The target was the [ribosomal protein bS18]-alanine N-acetyltransferase from Pseudidiomarina: MQFNIHELHEWDETIAEIETAAVELPWSQANLASCFSPSYRVFGLYRESQPQLIGYLILHQPLADEWTIMNIVVAPEFQRQGIGTRLVDYVCQLAQQQGACIWLEVRESNQVAIRLYQRLGFMYRGSRNDYYPTATGQREAAVLMCWEPTHGSR

The starting design was an 85-residue minibinder: SIDFAKIVDDLKEKFLNAVENDDFIEVFVLYRQLLEDMRDFNRQFQKFLETSDDEEEKKKFEEAYEMFQELKKEFEEYFERKKNQ

Predicted structure:
């Protein structure tokens, strides 16, 4: 299956559909739509043969050289196929070109994602207790990770 | 029960300290925590509105909502100042 990634410049209702279907504690449509504003960029992954949004990544760029991945969501039927990895790799390549670092937080329990980020070059930078809500009302720690651009590796 | 006003107050204290120390990375981490707390708040406020008519508790939710909005604005003002430096 072939995929294309490109930036979304305006709200697409499919984003809310994917968020609701894939996320246990989804963002509201209003919160998702607010990410179409000057400091935020949204990247979508699409099937090449059909204009079907499969996943998206929300990037916050408050500074030219310090970026944050705010949200990554993949439609349930396409999960576990490397879609999230392709989106993250895409923004890492953009950051390399601009000399920017990328920060993220991830649930401590999400060891699959942590190992994936490590494979992509993200480094552990600490943890924050009681960061993420859970369905039970208790809070879960976040792992803080950072990706840094390289200067002529090798 | 969750005391959202205390959550906002604790976040604001950490934010002001990070700003005083010019610790941009920590401000960013706290901003993301603020957004996670606001998502949790909105979900619980929605559930409260669907299952209760307690006016005293409703006032607590409404006060916390305003506190979250004010703190978010302070973060965004900080980011704008740093962008212009």
């Amino acid at each position: 299956m072939q995929f294309n990634i490109h930036e979304l410049h305006e709200w697409d209702e499919t984003i809310a559909e994917i968020e609701t279907a894939a996320v246990e504690l989804p963002w509201s449509q209003a919160n998702l739509a607010s990410c179409f504003s000057p400091s935020y960029r949204v990247f979508g992954l699409y099937r090449e043969s059909q204009p079907q949004l499969i996943g998206y990544l929300i990037l916050h760029q408050p500074l030219a050289d310090e970026w944050t991945i705010m949200n990554i969501v993949v439609a349930p039927e396409f999960q576990r196929q490397g879609i999230g990895t392709r989106l993250v790799d895409y923004v890492c390549q953009l950051a390399q070109q601009q000399g920017a670092c990328i920060w993220l937080e991830v649930r401590e329990s999400n060891q699959v994602a942590i190992r994936l980020y490590q494979r992509l070059g993200f480094m552990y930078r600490g943890s924050r207790n009681d960061y993420y809500p859970t369905a039970t009302g208790q809070r879960e720690a976040a792992v803080l990770m950072c990706w840094e651009p390289t200067h002529g590796s090798r | 029960s969750i005391d959202f006003a205390k959550i906002v107050d604790d976040l604001k204290e950490k934010f002001l300290n990070a700003v005083e120390n010019d610790d941009f990375i920590e401000v960013f981490v706290l901003y993301r925590q603020l957004l996670e707390d606001m998502r949790d708040f909105n979900r619980q406020f929605q559930k409260f509105l669907e299952t209760s008519d307690d006016e005293e508790e409703k006032k607590k939710f409404e006060e916390a909502y305003e506190m979250f909005q004010e703190l978010k604005k302070e973060f965004e003002e900080y980011f704008e100042r740093k962008k212009n430096q």

The binder's second helix lay across target strands bearing His60, Met70, Trp103 and Glu105, and reached the target loops around Leu25 and Asp130. Its third helix approached target Pro62. All structures and binding effects described here were model predictions, not experimental findings. Each round was built on and compared with the best design so far, called the reference.

Round 1 tested R32T. Binder Arg32 had rested against target Thr68 and Met70 and formed a salt bridge with target Glu105. Summary for R32T: a large predicted setback. The variant could not be placed confidently on the target and was dropped. This design may have relied on arginine's reach and charge, or the branched threonine may have fitted poorly.

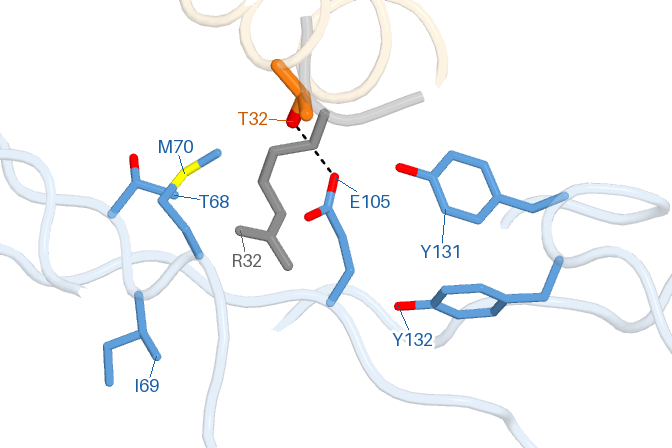
R32T, with the old side chain in gray, the new one in orange and target residues, including Thr68, Met70 and Glu105, in blue. In every panel, a dashed line is a polar contact in that particular model; the text counts only contacts that most of the models share.

Round 2 tested V29L. Binder Val29 had sat against target Arg128 and Leu144, its backbone hydrogen-bonded to target Tyr131. In our computational screen, V29L was predicted to weaken binding greatly, and it was not kept. No reliable complex emerged. Both residues are hydrophobic, so the likely problem was shape, with leucine too long for the space.

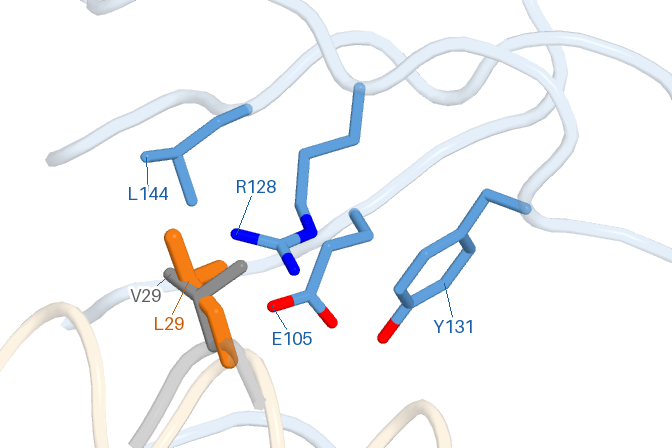
V29L beside target Arg128, Tyr131 and Leu144.

Round 3 combined R39E and R43D. Binder Arg39 had hydrogen-bonded to the backbone of target Leu25 and leaned on target Trp27, while binder Arg43 touched the same leucine. Note re this pair: predicted affinity fell sharply, and the reference stood. The binding mode became uncertain. Two new carboxylates may have been repelled by an acidic stretch of the target, though neither substitution was tested alone.

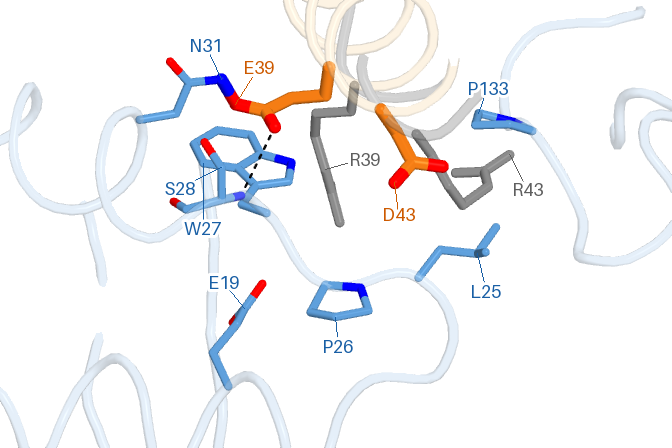
R39E and R43D with target Glu19, Leu25, Pro26 and Trp27.

Round 4 tested Q33V. Binder Gln33 had lain against target Tyr131, with hydrogen bonds from its own backbone to that residue and from its side chain to the backbone of target Asp130. Summary for Q33V: a predicted setback, so glutamine stayed. There was no dependable structure to inspect. Valine lacks the hydrogen-bonding amide and suits helices less well, and either could have mattered.

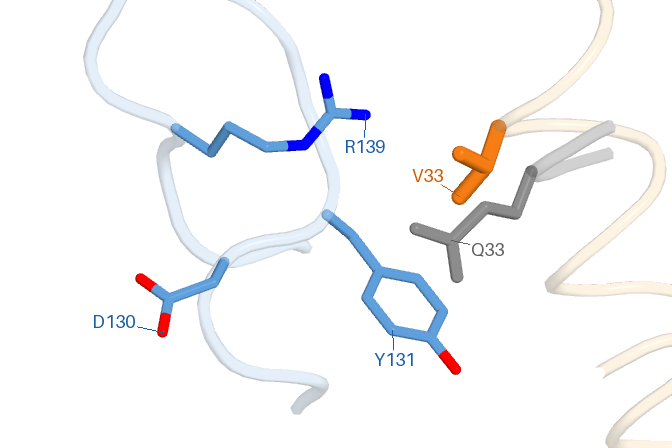
Q33V near target Asp130, Tyr131 and Arg139.

Round 5 tested Y31E. Binder Tyr31 had hydrogen-bonded to target Tyr40 and pressed against target His60. The screen predicted that Y31E would weaken binding, and it was discarded. The variant found no convincing placement. Glutamate can accept hydrogen bonds, but probably could not replace the ring's reach and flat packing surface.

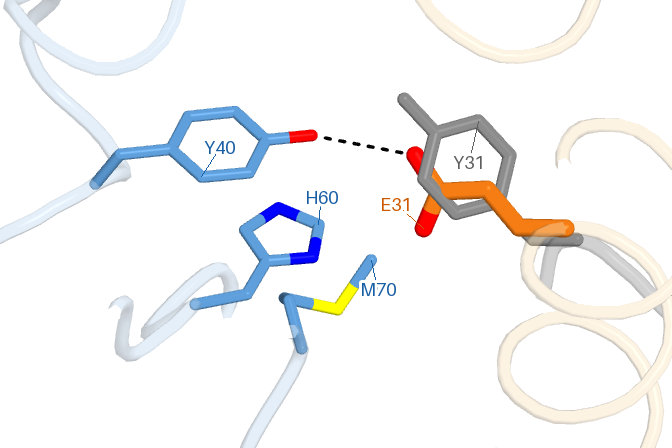
Y31E with target Tyr40, His60 and Met70.

Round 6 combined R32W and F79V. Binder Arg32 had contacted target Thr68, Met70 and Glu105, and binder Phe79, on the third helix, had covered target His60 and Pro62. Note re this pair: modelled affinity was much weaker, leaving the starting design as the reference. No trustworthy pose resulted. Crowding by tryptophan, lost packing from the smaller valine, or both could have been responsible.

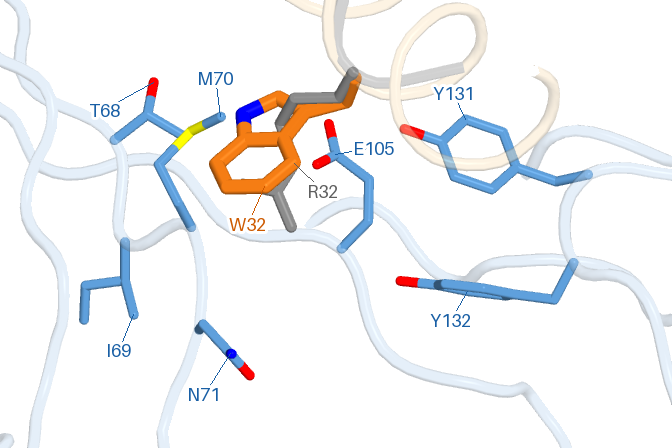
R32W, laid onto the earlier design's pose, among target Thr68, Met70, Glu105 and Tyr131.

Round 7 tested L35F. Binder Leu35, in the second helix, had only grazed target Met70. Summary for L35F: a large predicted improvement, and the variant became the reference. Phe35 packed against target Trp27, Asn31 and Met70. Nearby, binder Met38 reached target Asn31, although binder Asp40 lost its salt bridge to target Arg139. The aromatic ring probably filled a hollow that leucine had left open.

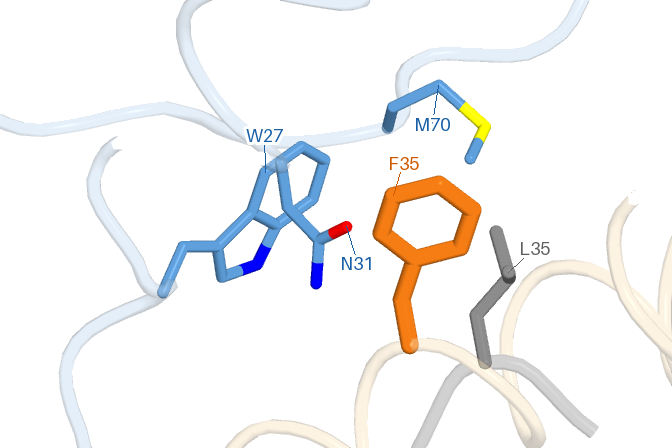
L35F with target Trp27, Asn31 and Met70.

Round 8 combined R39M and F79E. Binder Arg39 had run along the target loop from Leu25 to Trp27, and binder Phe79 had rested on target His60 and Pro62. In our computational screen, the pair was predicted to weaken binding substantially, and neither was retained. Met39 touched only target Trp27, while Glu79 stayed against target Pro62 and hydrogen-bonded to target Ser39 and His60. Those polar contacts apparently did not compensate for losing the ring, the loop contacts, or both.

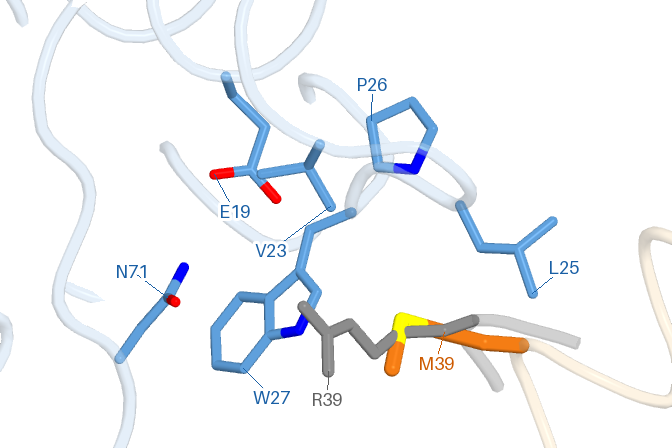
R39M beside target Leu25, Pro26 and Trp27.

Round 9 tested R39V. Besides lying along that target loop, binder Arg39 had donated a hydrogen bond to its backbone at Leu25. Note re R39V: expected affinity stayed about the same, and the reference kept arginine. Valine lost the hydrogen bond but still touched target Leu25, Pro26 and Trp27, and binder Asp40 regained its salt bridge to target Arg139. Covering the loop may have mattered more here than carrying a positive charge.

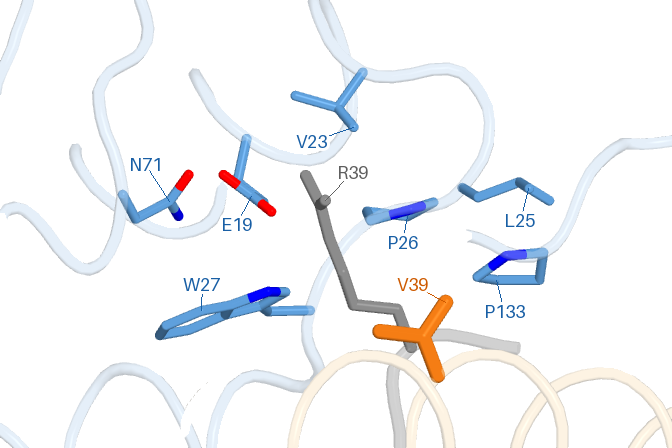
R39V with target Leu25, Pro26, Trp27 and Asn71.

Round 10 combined R43Y and K72R. Binder Arg43 had touched target Leu25, while binder Lys72, on the third helix, had scarcely reached target Asn31 and Ser34. Summary for the pair: a predicted improvement, and both were carried forward. Tyr43 lay against target Leu25, and Arg72 hydrogen-bonded to target Ser34. Binder Arg39 also gained a salt bridge to target Glu19 and a hydrogen bond to target Asn71. A ring against leucine and a longer hydrogen-bond donor were both plausible benefits, but their shares could not be separated.

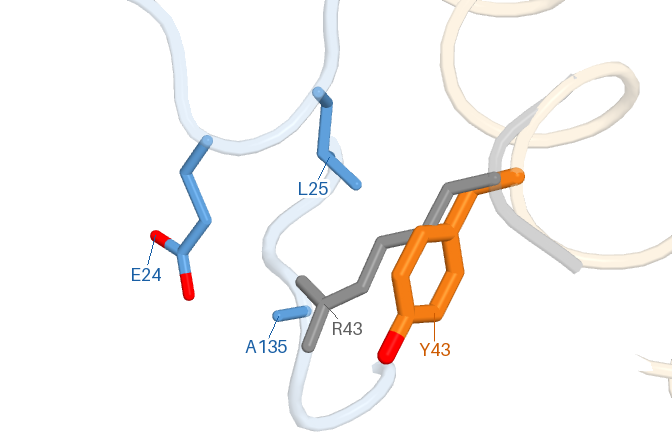
R43Y near target Glu24, Leu25 and Ala135.

Round 11 combined E36L and R39K. Binder Glu36 had sat against target Tyr131, Tyr132 and Pro133, and binder Arg39 had engaged target Glu19, Leu25, Trp27 and Asn71. The screen predicted much weaker binding for this pair, which was set aside. Leu36 kept the target tyrosines but lost the proline. Lys39 held the target loop but no longer reached Glu19 or Asn71. Since position 39 had tolerated valine earlier, removing Glu36 was a plausible cause, though this round did not isolate it.

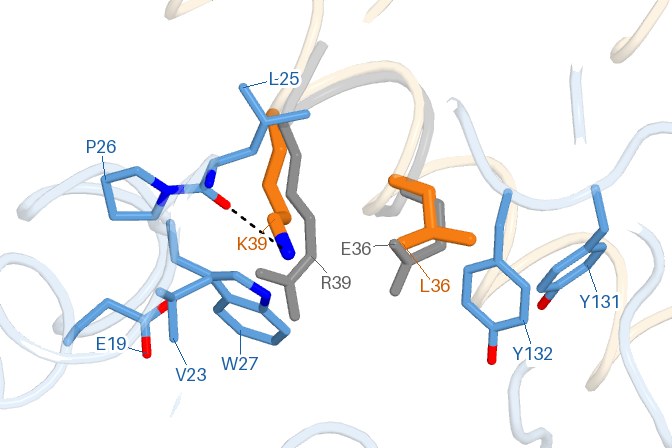
R39K and E36L with target Glu19, Leu25, Trp27, Tyr131 and Tyr132.

Round 12 tested E80D. Binder Glu80, on the third helix, had made no lasting contact with the target. Note re E80D: predicted affinity was essentially unchanged, and the reference stood. Asp80 likewise formed no persistent contact, so shortening this side chain while keeping its charge probably altered little at the interface.

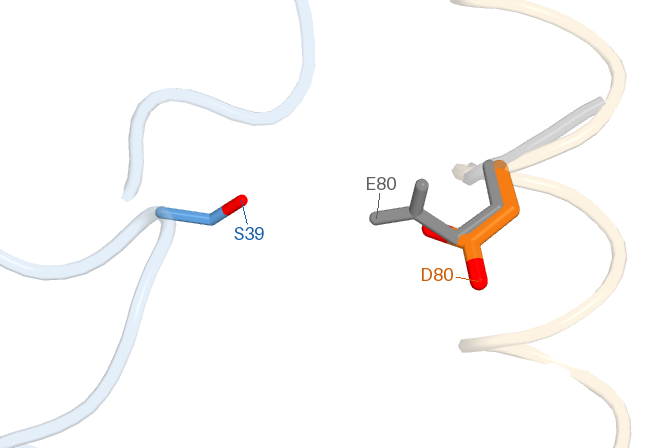
E80D with target Ser39.

Round 13 combined R32K and F35W. Binder Arg32 had paired with target Glu105 and hydrogen-bonded to the backbone of target Ile69 and Met70. Binder Phe35 had nestled among target Trp27, Asn31 and Met70. Summary for the pair: a neutral change in the prediction, so neither was adopted. Lys32 kept the salt bridge and touched target Tyr131 but lost the backbone hydrogen bonds, while Trp35 had the same partners as phenylalanine. Each seemed an adequate stand-in, although opposing effects could have cancelled.

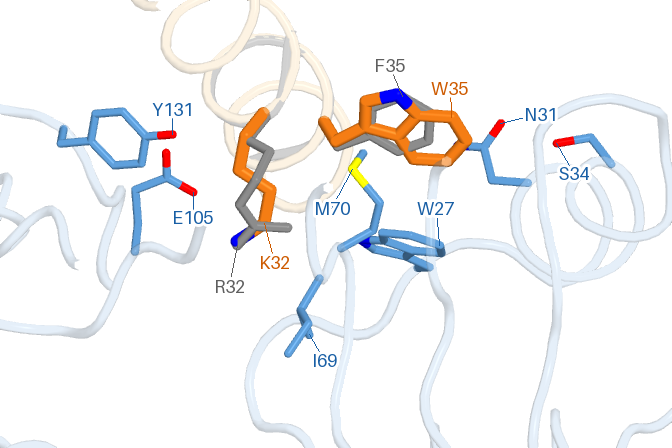
R32K and F35W among target Trp27, Asn31, Met70, Glu105 and Tyr131.

Round 14 tested E36M. Binder Glu36 had lain along target Tyr131, Tyr132 and Pro133. In our computational screen, E36M was predicted to weaken binding greatly, and glutamate was retained. Met36 touched only the tyrosines, and binder Arg39 lost its links to target Glu19 and Asn71. As in round 11, a hydrophobic residue at position 36 accompanied a large loss. Glutamate may have helped orient binder Arg39, one helical turn away.

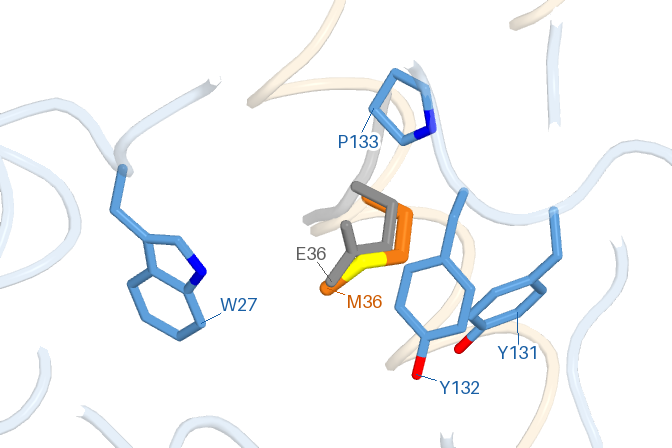
E36M beside target Trp27, Tyr131, Tyr132 and Pro133.

Round 15 combined F28L and R32G. Binder Phe28 had spanned target Pro62, Leu63, Glu66 and Trp103, and binder Arg32 had held target Glu105 and the backbone of target Ile69 and Met70. Note re this pair: predicted affinity improved, and the variant became the reference. Leu28 touched only target Trp103, and Gly32 hardly met the target. Elsewhere, binder Phe24 reached target Pro62, binder Val29 settled against target Tyr131, and binder Gln33 recovered its hydrogen bond to target Asp130. The contacts did not readily explain the gain. Smaller side chains may have let the helix seat differently, with anchors acquired since round 1 making arginine dispensable.

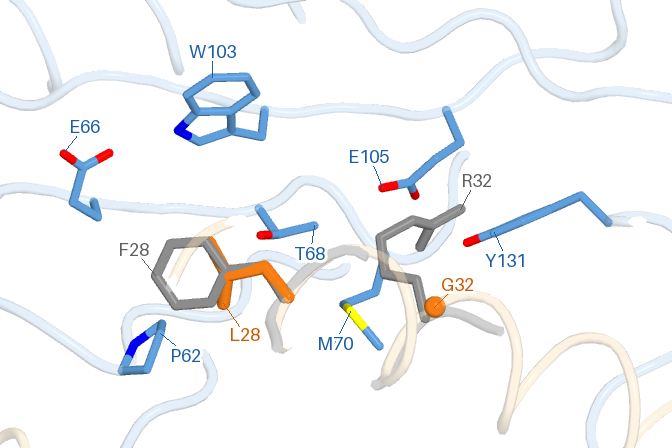
R32G and F28L with target Pro62, Glu66, Met70, Trp103 and Glu105.

Round 16 tested F35W alone. Binder Phe35 had remained against target Trp27, Asn31 and Met70. Summary for F35W: a predicted neutral change, so phenylalanine stayed. Trp35 met the same residues. Binder Arg39 regained its salt bridge to target Glu19, while binder Val29 lost its packing against target Tyr131. The hollow appeared to accept either ring, with no net benefit from extra bulk.

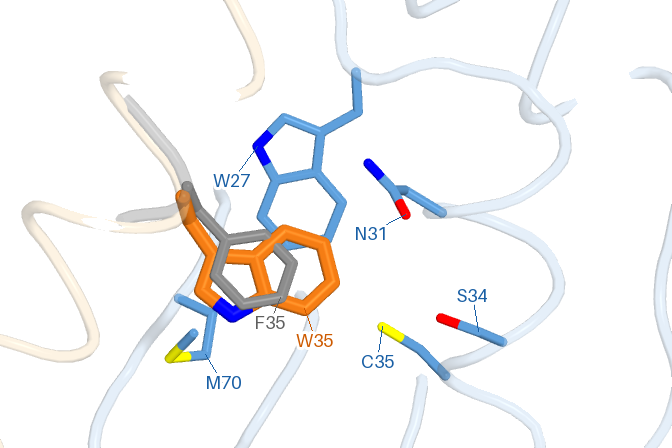
F35W with target Trp27, Asn31, Ser34 and Met70.

The best design overall carried F28L, R32G, L35F, R43Y and K72R. It had a confidently modelled interface and was predicted to bind far better than the start. Its sequence was: SIDFAKIVDDLKEKFLNAVENDDFIEVLVLYGQLFEDMRDFNYQFQKFLETSDDEEEKKKFEEAYEMFQELRKEFEEYFERKKNQ

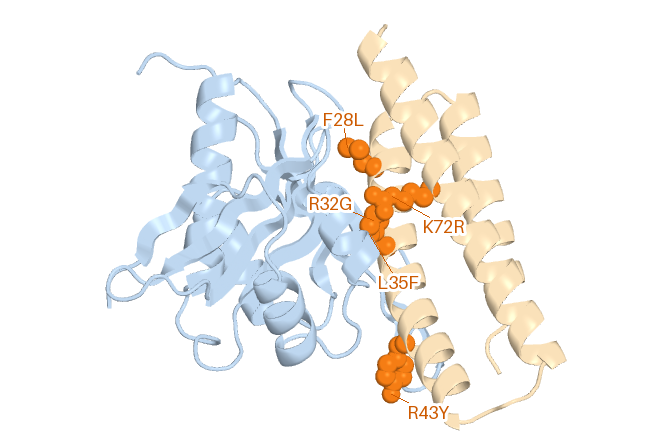
The whole final complex, with the target in pale blue, the binder in pale orange and side chains that differ from the start as orange spheres.

The predictions favored a binder whose second helix carried most of the interface. The clearest preference was an aromatic residue at binder position 35, phenylalanine or tryptophan, against target Trp27, Asn31 and Met70. Around it, they favored a compact valine at 29, tyrosine at 31 facing target Tyr40 and His60, glutamine at 33 near the target Asp130 backbone, and glutamate at 36 beside target Tyr131 and Tyr132. Binder position 39 could cover the target's Leu25 loop with arginine or valine. Binder Tyr43 with Arg72, and Leu28 with Gly32, were supported only as pairs, and the case for keeping binder Phe79 also rested on paired substitutions.

On the binder, the predictions argued against leucine at 29, glutamate at 31, valine at 33, hydrophobic replacements at 36, and acids at 39 and 43 together. Position 32 seemed to depend on its surroundings: threonine fared badly in the starting design, yet the best design needed no salt bridge to target Glu105.